# Nanobody mutants against a Streptomyces RelE family toxin

The target is a type II toxin-antitoxin system RelE family toxin from Streptomyces.

Target sequence: MASTPRFTTTAQSALHALSPDVLQRYWTEIQSIAADPYGKGRPLRGIEDPYDRVLSFGDGWIRYSVRPLEEPEVLITDLDWYTL

Starting nanobody, numbered sequentially along the chain: QVQLVESGGGSVQAGGSLRLSCAASGTTFSIKTYGWFRQAPGKEREGVAALKPEVDVPYYADSVKGRFTVSLDNAKNTVYLQMNSLKPEDTALYYCAATTTRGGGILRPEKYAYWGQGTQVTVSA

Modelled complex:
Amino acid sequence: MASTPRFTTTAQSALHALSPDVLQRYWTEIQSIAADPYGKGRPLRGIEDPYDRVLSFGDGWIRYSVRPLEEPEVLITDLDWYTL
Amino acid sequence: QVQLVESGGGSVQAGGSLRLSCAASGTTFSIKTYGWFRQAPGKEREGVAALKPEVDVPYYADSVKGRFTVSLDNAKNTVYLQMNSLKPEDTALYYCAATTTRGGGILRPEKYAYWGQGTQVTVSA
């Protein structure tokens, strides 16, 4: 279990652009990352750092990094959403 | 500027497989989404699959889920569409496309600014 996630300026801006319904979905997914930082998502392909990760879900994704401390620290670095 | 060149089209019997390639050149770091589209004679161009290269996240139209796979080779700046279990209704001219903009509509042709010339796929019964 991680401490409360932090957000880069890029991620904050992306969150502020979301509609309320989409934002609620993002908070649910961010909470799931904090609850299981190493089990959620996957390492970003093509990067040697196993702690630079992505979680994809339905119409969106979240990129985040995990600092592997005794209490892991999660930094949300970017996110985007889409309709098909 | 982005240039896209498709290859790998051809004729195949139903149930067969083909792999399409899309070689990207130019300012490829600016690409937010690659898309694969198809157009059958007399029909509108429709989205088939998309890939967000920055995070390597794929998306599919319902009609191709489980049969088609989109992937990216970053070293070659080449996007692939692996098409398995092909059906006659998959017959179309297939296009690779790219956009430099964020947001939704990734299976809508109007989202995309850059287009390849197309490669023909023909699936016979």

All structures and binding effects described here are computed, not measured in a laboratory.

## 1. R102Y+G103P+G104F+L107F

The interface after R102Y+G103P+G104F+L107F is predicted to be less stable than in the starting design. No reliable pose emerges. These CDR3 changes remove binder Arg102's salt bridges to target Asp78 and Asp80, replace two flexible glycines and enlarge the residue resting on target Leu84. Their effects cannot be separated, and the starting design is kept.

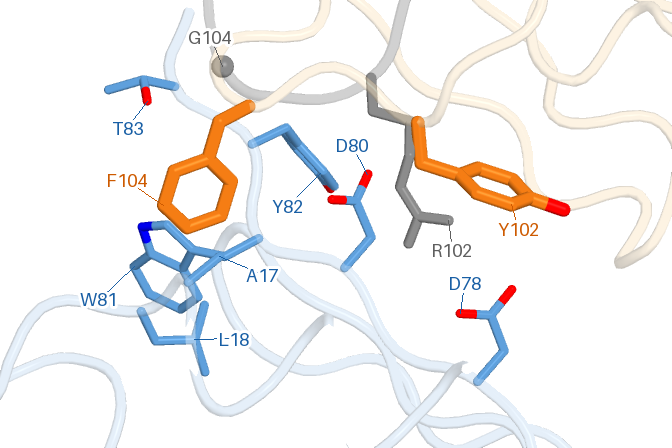
R102Y and G104F near target Asp78, Asp80 and Trp81, with old side chains gray, new ones orange and target residues blue. Here and below, any dashes link polar atoms that lie close in one sampled model; the text goes by what most predictions agree on, which may be fewer bonds.

## 2. V55L+Y59N+G103D+G104I

The V55L+Y59N+G103D+G104I mutant, modelled with the target, appears to be a weaker binder. Its placement is uncertain, and it is dropped. In CDR2 of the starting binder, Val55 packs against target Leu44, Val54 and Trp61, while Tyr59 hydrogen-bonds to target Tyr82. Disturbing these contacts, or adding an acid near target Asp80, could be responsible.

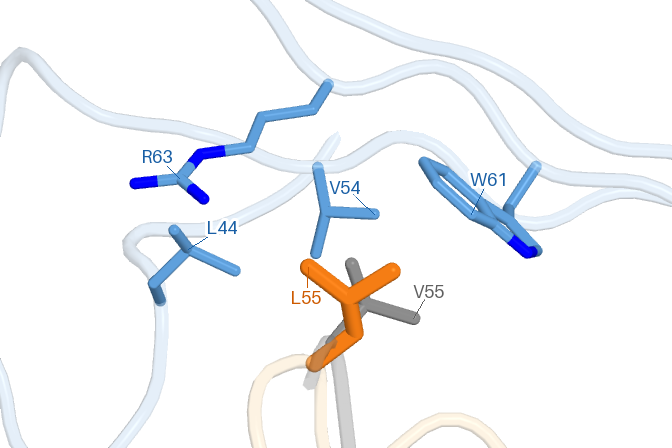
V55L beside target Leu44, Val54, Trp61 and Arg63.

## 3. V57I

Compared with the starting design, V57I is predicted to bind better. Binder Val57, in CDR2, only grazes target Arg42, Val54, Ser56 and Trp61, whereas Ile57 packs against Trp61. The extra carbon probably lets it reach the indole ring, a good partner for a nonpolar side chain. V57I is carried forward.

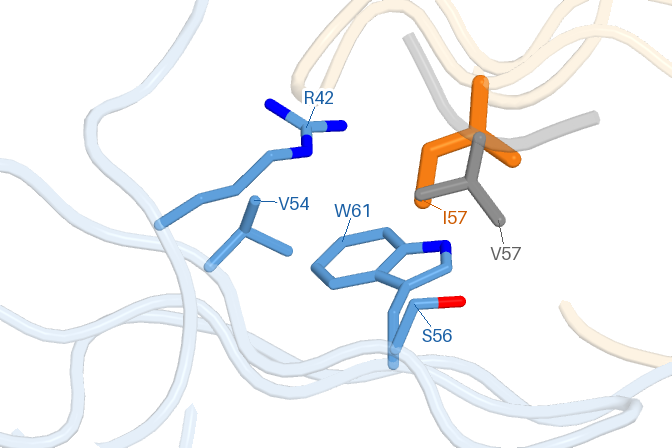
V57I beside target Arg42, Val54, Ser56 and Trp61.

## 4. I106M

The I106M mutant is expected to bind about as strongly as the best design so far. Like isoleucine, binder Met106 packs against target Tyr82 and Leu84 and forms a backbone hydrogen bond with Thr83, although neighbouring binder Leu107 loses its contact with Leu84. Either hydrophobic side chain seems adequate here, and Ile106 stays.

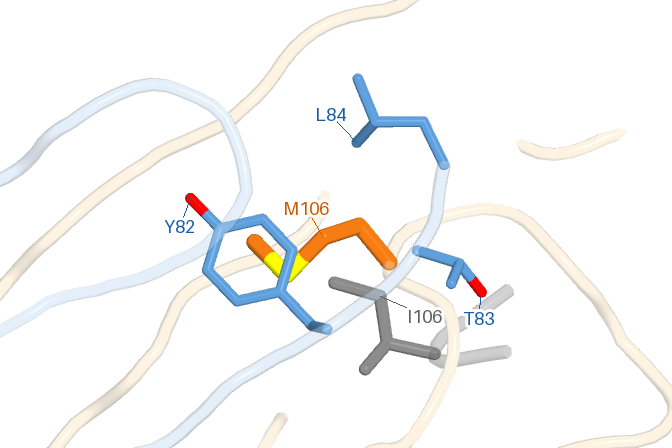
I106M beside target Tyr82, Thr83 and Leu84.

## 5. K52F+G103S

K52F+G103S gives a large predicted gain in affinity. Binder Lys52, in CDR2, lies against target Trp61 and Tyr82 and forms a salt bridge with Asp80. Phe52 gives up the bridge and packs against all three, suggesting that this aromatic site suits a ring better than a charge.

Binder Ser103 loses the glycine's backbone hydrogen bonds to target Asp80 and Trp81. Elsewhere in the binder, Ile57 reaches target Tyr82, Ile106 shifts its backbone bond from target Thr83 to Tyr82, and Tyr59 loses its hydrogen bond to Tyr82 and its contact with Leu84. Phe52 is the likelier source of the gain, but it is not tested alone. Both changes are kept.

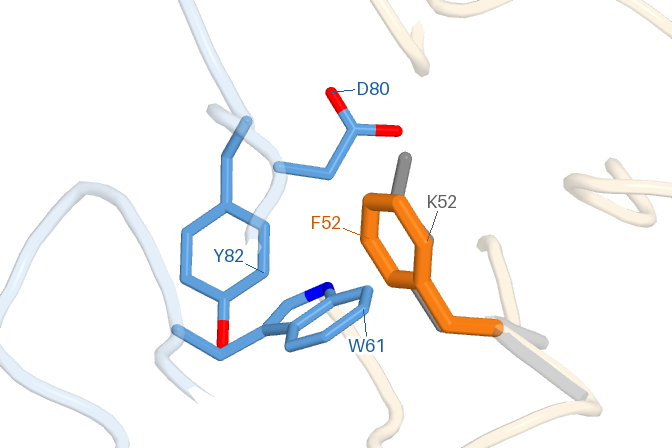
K52F beside target Trp61, Asp80 and Tyr82.

## 6. E54D

The interface after E54D is computed to be less stable. Binder Glu54, in CDR2, forms a salt bridge with target Arg63 while lying close to the like charge of Asp78. The shorter Asp54 only brushes target Leu44 and Arg63. It plausibly retains an acid near an acidic patch without the compensating bridge. Binder Ser103 gains a backbone bond to target Asp80, but Glu54 is retained.

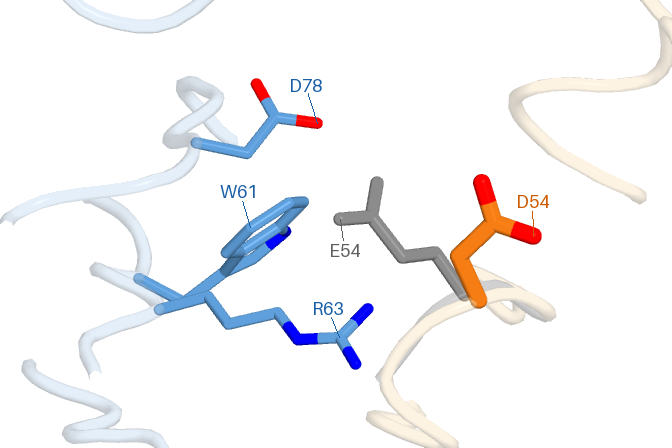
E54D beside target Trp61, Arg63 and Asp78.

## 7. F52K+D56G+R102Y+G104F

Modelled in complex, the F52K+D56G+R102Y+G104F mutant appears to be a much weaker binder. It has no dependable pose and is discarded. It removes the binder's Phe52 ring along with Arg102, which pairs with target Asp78, hydrogen-bonds to the Leu79 backbone and packs against Ala14 and Asp80. Binder Asp56 has little contact to lose, while Gly104 bonds to the backbone of target Leu84. No single change can be blamed.

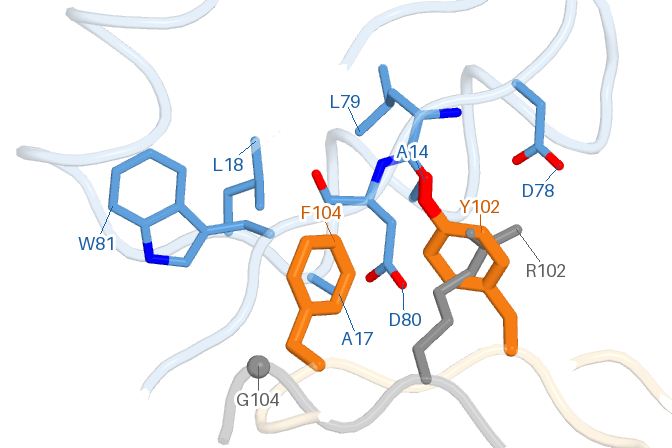
R102Y and G104F near target Ala14, Asp78, Leu79, Asp80 and Trp81.

## 8. G104F

Against the best design so far, G104F is predicted to bind worse. Binder Phe104 packs against target Ala17, Leu18 and Trp81, but the glycine's backbone hydrogen bond to Leu84 disappears. The added hydrophobic contact does not compensate, perhaps because the loop needs glycine's flexibility to lie along the target's C-terminal segment. Gly104 stays.

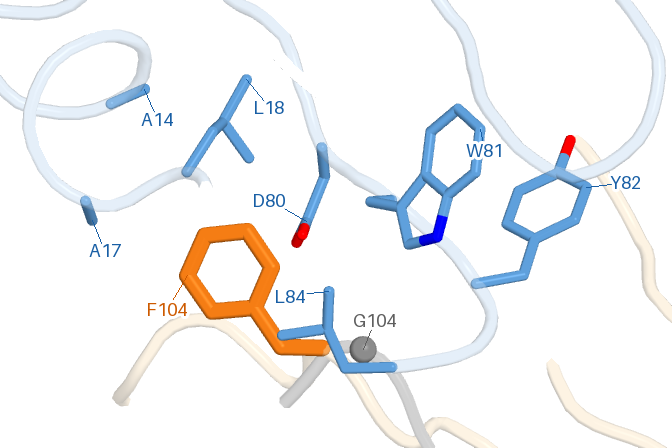
G104F beside target Ala17, Leu18, Trp81 and Leu84.

## 9. K32V+V55Y+G104M+G105V

The K32V+V55Y+G104M+G105V mutant is expected to bind far more weakly than the best design so far. It cannot be placed reliably and is not kept. In CDR1, binder Lys32 can no longer form its salt bridge with target Asp78. Tyrosine may crowd the site that binder Val55 occupies among target Leu44, Val54, Trp61 and Arg63. The two replaced glycines also supply backbone bonds to target Leu84 and Tyr82, so several explanations remain open.

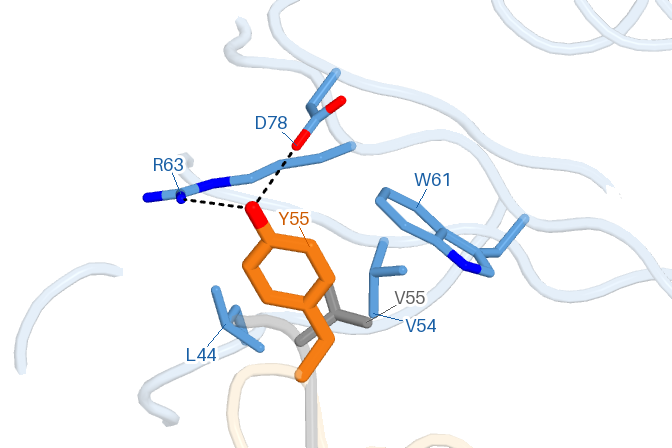
V55Y beside target Leu44, Val54, Trp61 and Arg63.

## 10. E54S+S103G

E54S+S103G yields a predicted gain in affinity. Binder Ser54 makes only slight contact with target Leu44, Trp61 and Arg63. Like Asp54 it lacks the salt bridge, but it also removes the negative charge near target Asp78. The restored binder Gly103 hydrogen-bonds through its backbone to target Asp80 and Trp81, where serine makes little contact. Either change could explain the gain, and both are carried forward.

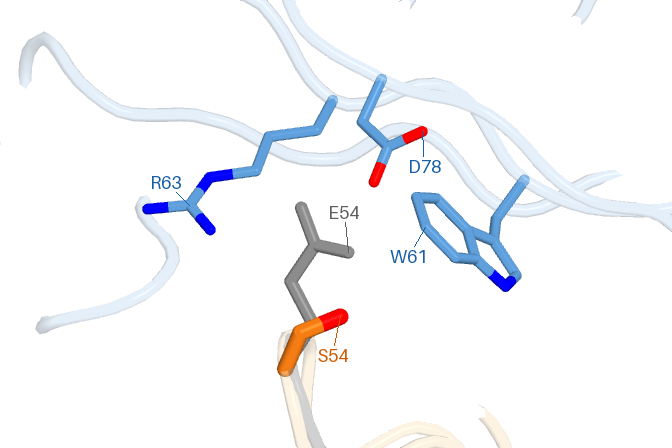
E54S beside target Trp61, Arg63 and Asp78.

## 11. G103L+G104W

After G103L+G104W, the modelled interface is less stable. Binder Leu103 has no consistent contact, forfeiting the glycine's bonds to target Asp80 and Trp81. Binder Trp104 packs against target Ala17, Trp81 and Leu84, and its backbone bond moves from Trp81 to Leu84. Binder Arg102 gains a salt bridge to target Asp80, but binder Gly105 loses its bond to target Tyr82. Bulk seems to disturb the backbone pairing, and both glycines stay.

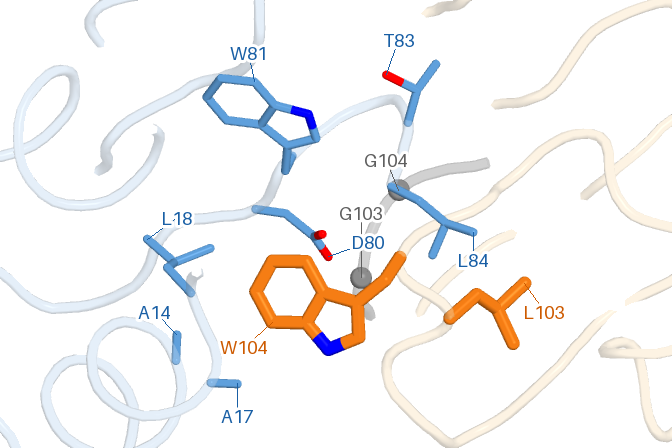
G104W and G103L near target Ala17, Asp80, Trp81 and Leu84.

## 12. D56N+Y59K+I106L+L107F

The D56N+Y59K+I106L+L107F mutant, modelled with the target, appears to be a stronger binder. Binder Asn56, like the aspartate, only skims target Arg42. Binder Lys59 keeps the tyrosine's packing against target Tyr82 and adds a hydrogen bond to it. In CDR3, Leu106 extends its packing from target Tyr82 to Leu84, and Phe107 reaches Leu84 where leucine has no lasting contact.

The backbone pairing also shifts: binder Gly104 and Leu106 bond to target Thr83, while the backbone bonds from binder positions 105 and 106 to target Tyr82 are lost, as is Ile57's contact with it. Better coverage of the target's hydrophobic tail may explain the gain, though no change is isolated. All four are kept.

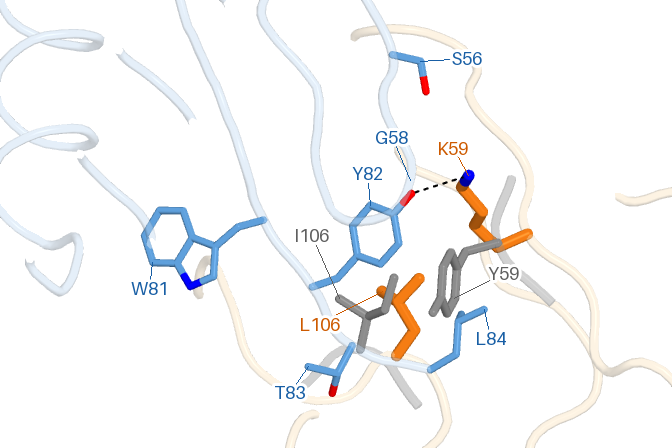
I106L and Y59K near target Tyr82, Thr83 and Leu84.

## 13. F52I+R102M+G103L+L106H

Relative to the best design so far, F52I+R102M+G103L+L106H is predicted to bind far worse. Binder Ile52 still touches target Trp61 and Tyr82 but not Asp80. Binder Met102 packs only against Asp80, lacking arginine's bonds to target Asp78 and Leu79. Binder Leu103 adds contact with target Ala14, while His106 trades contacts with target Thr83 and Leu84 for hydrogen bonds to the Trp81 and Tyr82 backbone. Losing the positive charge probably contributes, and the mutant is dropped.

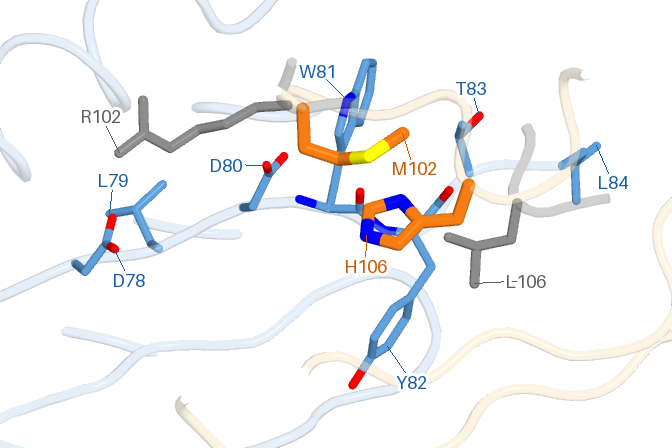
R102M and L106H near target Asp78, Leu79, Asp80, Tyr82 and Leu84.

## 14. L106A+F107L

The L106A+F107L mutant is expected to bind more weakly than the best design so far. Binder Ala106 keeps contact with target Tyr82 but loses Leu84 and the backbone bond to Thr83, and binder Leu107 does not hold Leu84 either. Binder Lys59 exchanges its hydrogen bond to target Tyr82 for a salt bridge with target Asp59. The smaller side chains seem to leave the target's terminal leucine uncovered, so Leu106 and Phe107 remain.

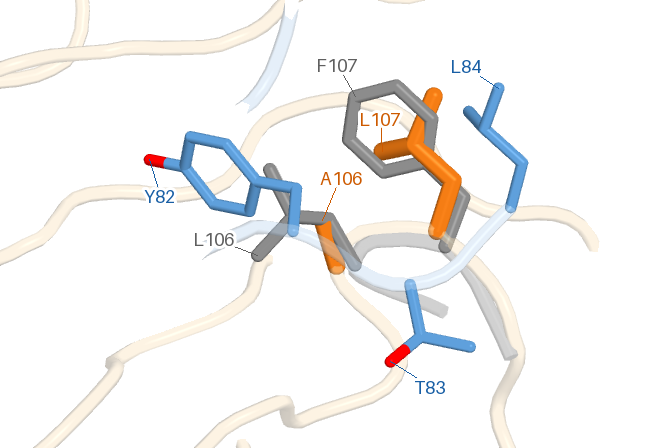
L106A and F107L beside target Tyr82, Thr83 and Leu84.

## 15. G103F

G103F makes no real difference to predicted affinity. Binder Phe103 packs against target Ala17, Leu18 and Trp81 and keeps the backbone bond to Asp80. The backbone bond to Trp81 is lost, however, as is binder Arg102's packing against that residue. Gains and losses appear to cancel, and Gly103 stays.

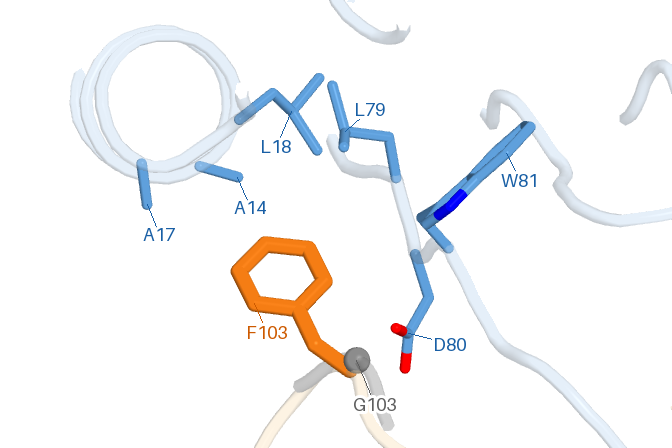
G103F beside target Ala17, Leu18, Asp80 and Trp81.

## 16. S54R+R102K+G103S+G104Y

The interface after S54R+R102K+G103S+G104Y is predicted to be much less stable. Binder Arg54, like serine, makes little contact. Binder Lys102 forms a salt bridge with target Asp80 but loses arginine's contacts with Ala14, Asp78, Leu79 and Trp81. Binder Ser103 and Tyr104 lose the glycines' backbone bonds to target Asp80, Trp81 and Thr83. A positive charge at 102 seems insufficient when so much hydrogen bonding goes, and the changes are discarded.

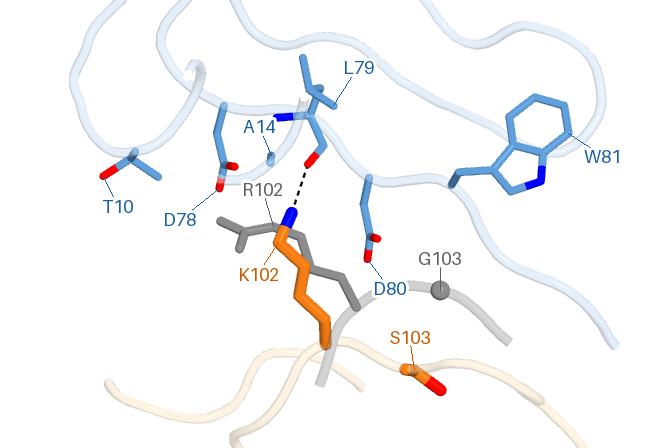
R102K and G103S near target Ala14, Asp78, Leu79, Asp80 and Trp81.

## 17. I57S+G103I

Modelled in complex, the I57S+G103I mutant appears to be a far weaker binder. Binder Ser57 gives up packing against target Trp61 and merely grazes Ser56. Binder Ile103 loses the backbone bonds to target Asp80 and Trp81, possibly because its branched side chain restricts the loop, and Arg102 no longer packs against Trp81. Both changes may contribute, and neither is kept.

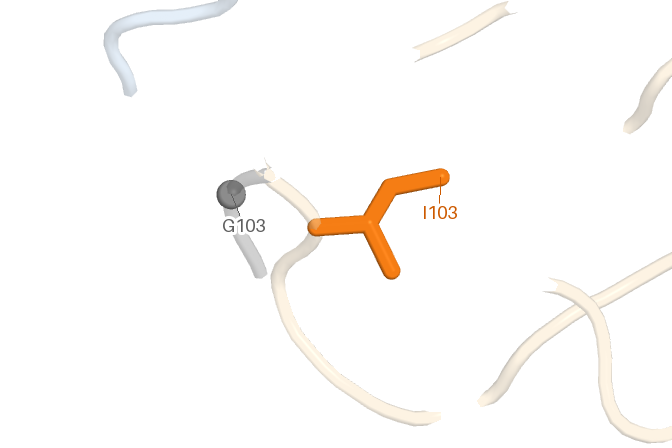
G103I with the previous binder laid onto the new pose, where no target residue is close enough to be drawn.

## 18. G103R

Compared with the best design so far, G103R is predicted to bind about equally well. Binder Arg103 keeps the backbone bond to target Asp80 but forms no salt bridge with it. As with Phe103, the backbone bond to target Trp81 and binder Arg102's packing there are lost. The contacts do not show what offsets these losses. Gly103 stays.

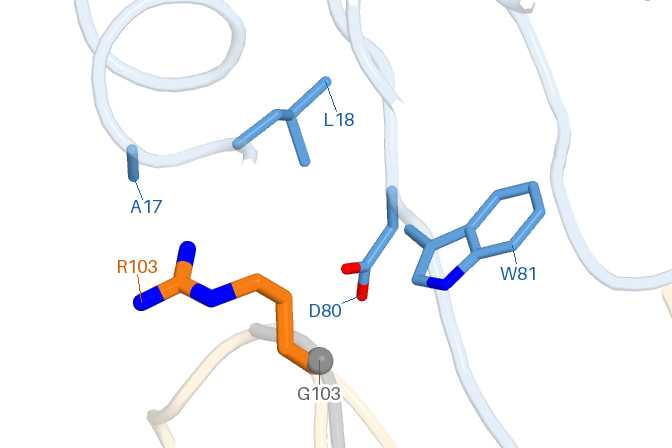
G103R near target Ala17, Leu18, Asp80 and Trp81.

## Final design and target preferences

The best design overall is mutant 12, which carries K52F+E54S+D56N+V57I+Y59K+I106L+L107F relative to the start. It has a confidently modelled interface and is predicted to bind far better than the starting nanobody.

Final sequence: QVQLVESGGGSVQAGGSLRLSCAASGTTFSIKTYGWFRQAPGKEREGVAALFPSVNIPKYADSVKGRFTVSLDNAKNTVYLQMNSLKPEDTALYYCAATTTRGGGLFRPEKYAYWGQGTQVTVSA

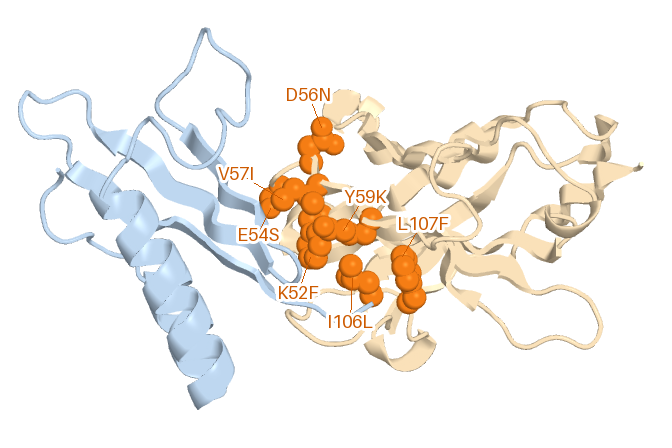
The final complex, with the target pale blue, the binder pale orange and side chains that differ from the start as orange spheres.

In CDR2, the predictions favor nonpolar packing around target Trp61: an aromatic Phe52 that also reaches target Tyr82, a compact Val55 and an Ile57 long enough to touch the ring. Binder Lys59 adds a hydrogen bond to Tyr82. A small neutral residue appears suitable at binder position 54, near target Asp78, although serine is never tested alone.

In CDR3, the predictions favor Arg102, which engages target Asp78 and the Leu79 backbone, followed by glycines whose backbones bond to target Asp80, Trp81 and Thr83. Binder position 103 tolerates phenylalanine or arginine without benefit. Sizeable hydrophobic residues at binder positions 106 and 107 cover target Tyr82 and Leu84.

The predictions argue against aspartate at binder position 54, bulk at 104 and shrinking 106 and 107 together. Replacing Arg102, enlarging Val55 and putting serine at 57 also accompany predicted losses, though only alongside other changes.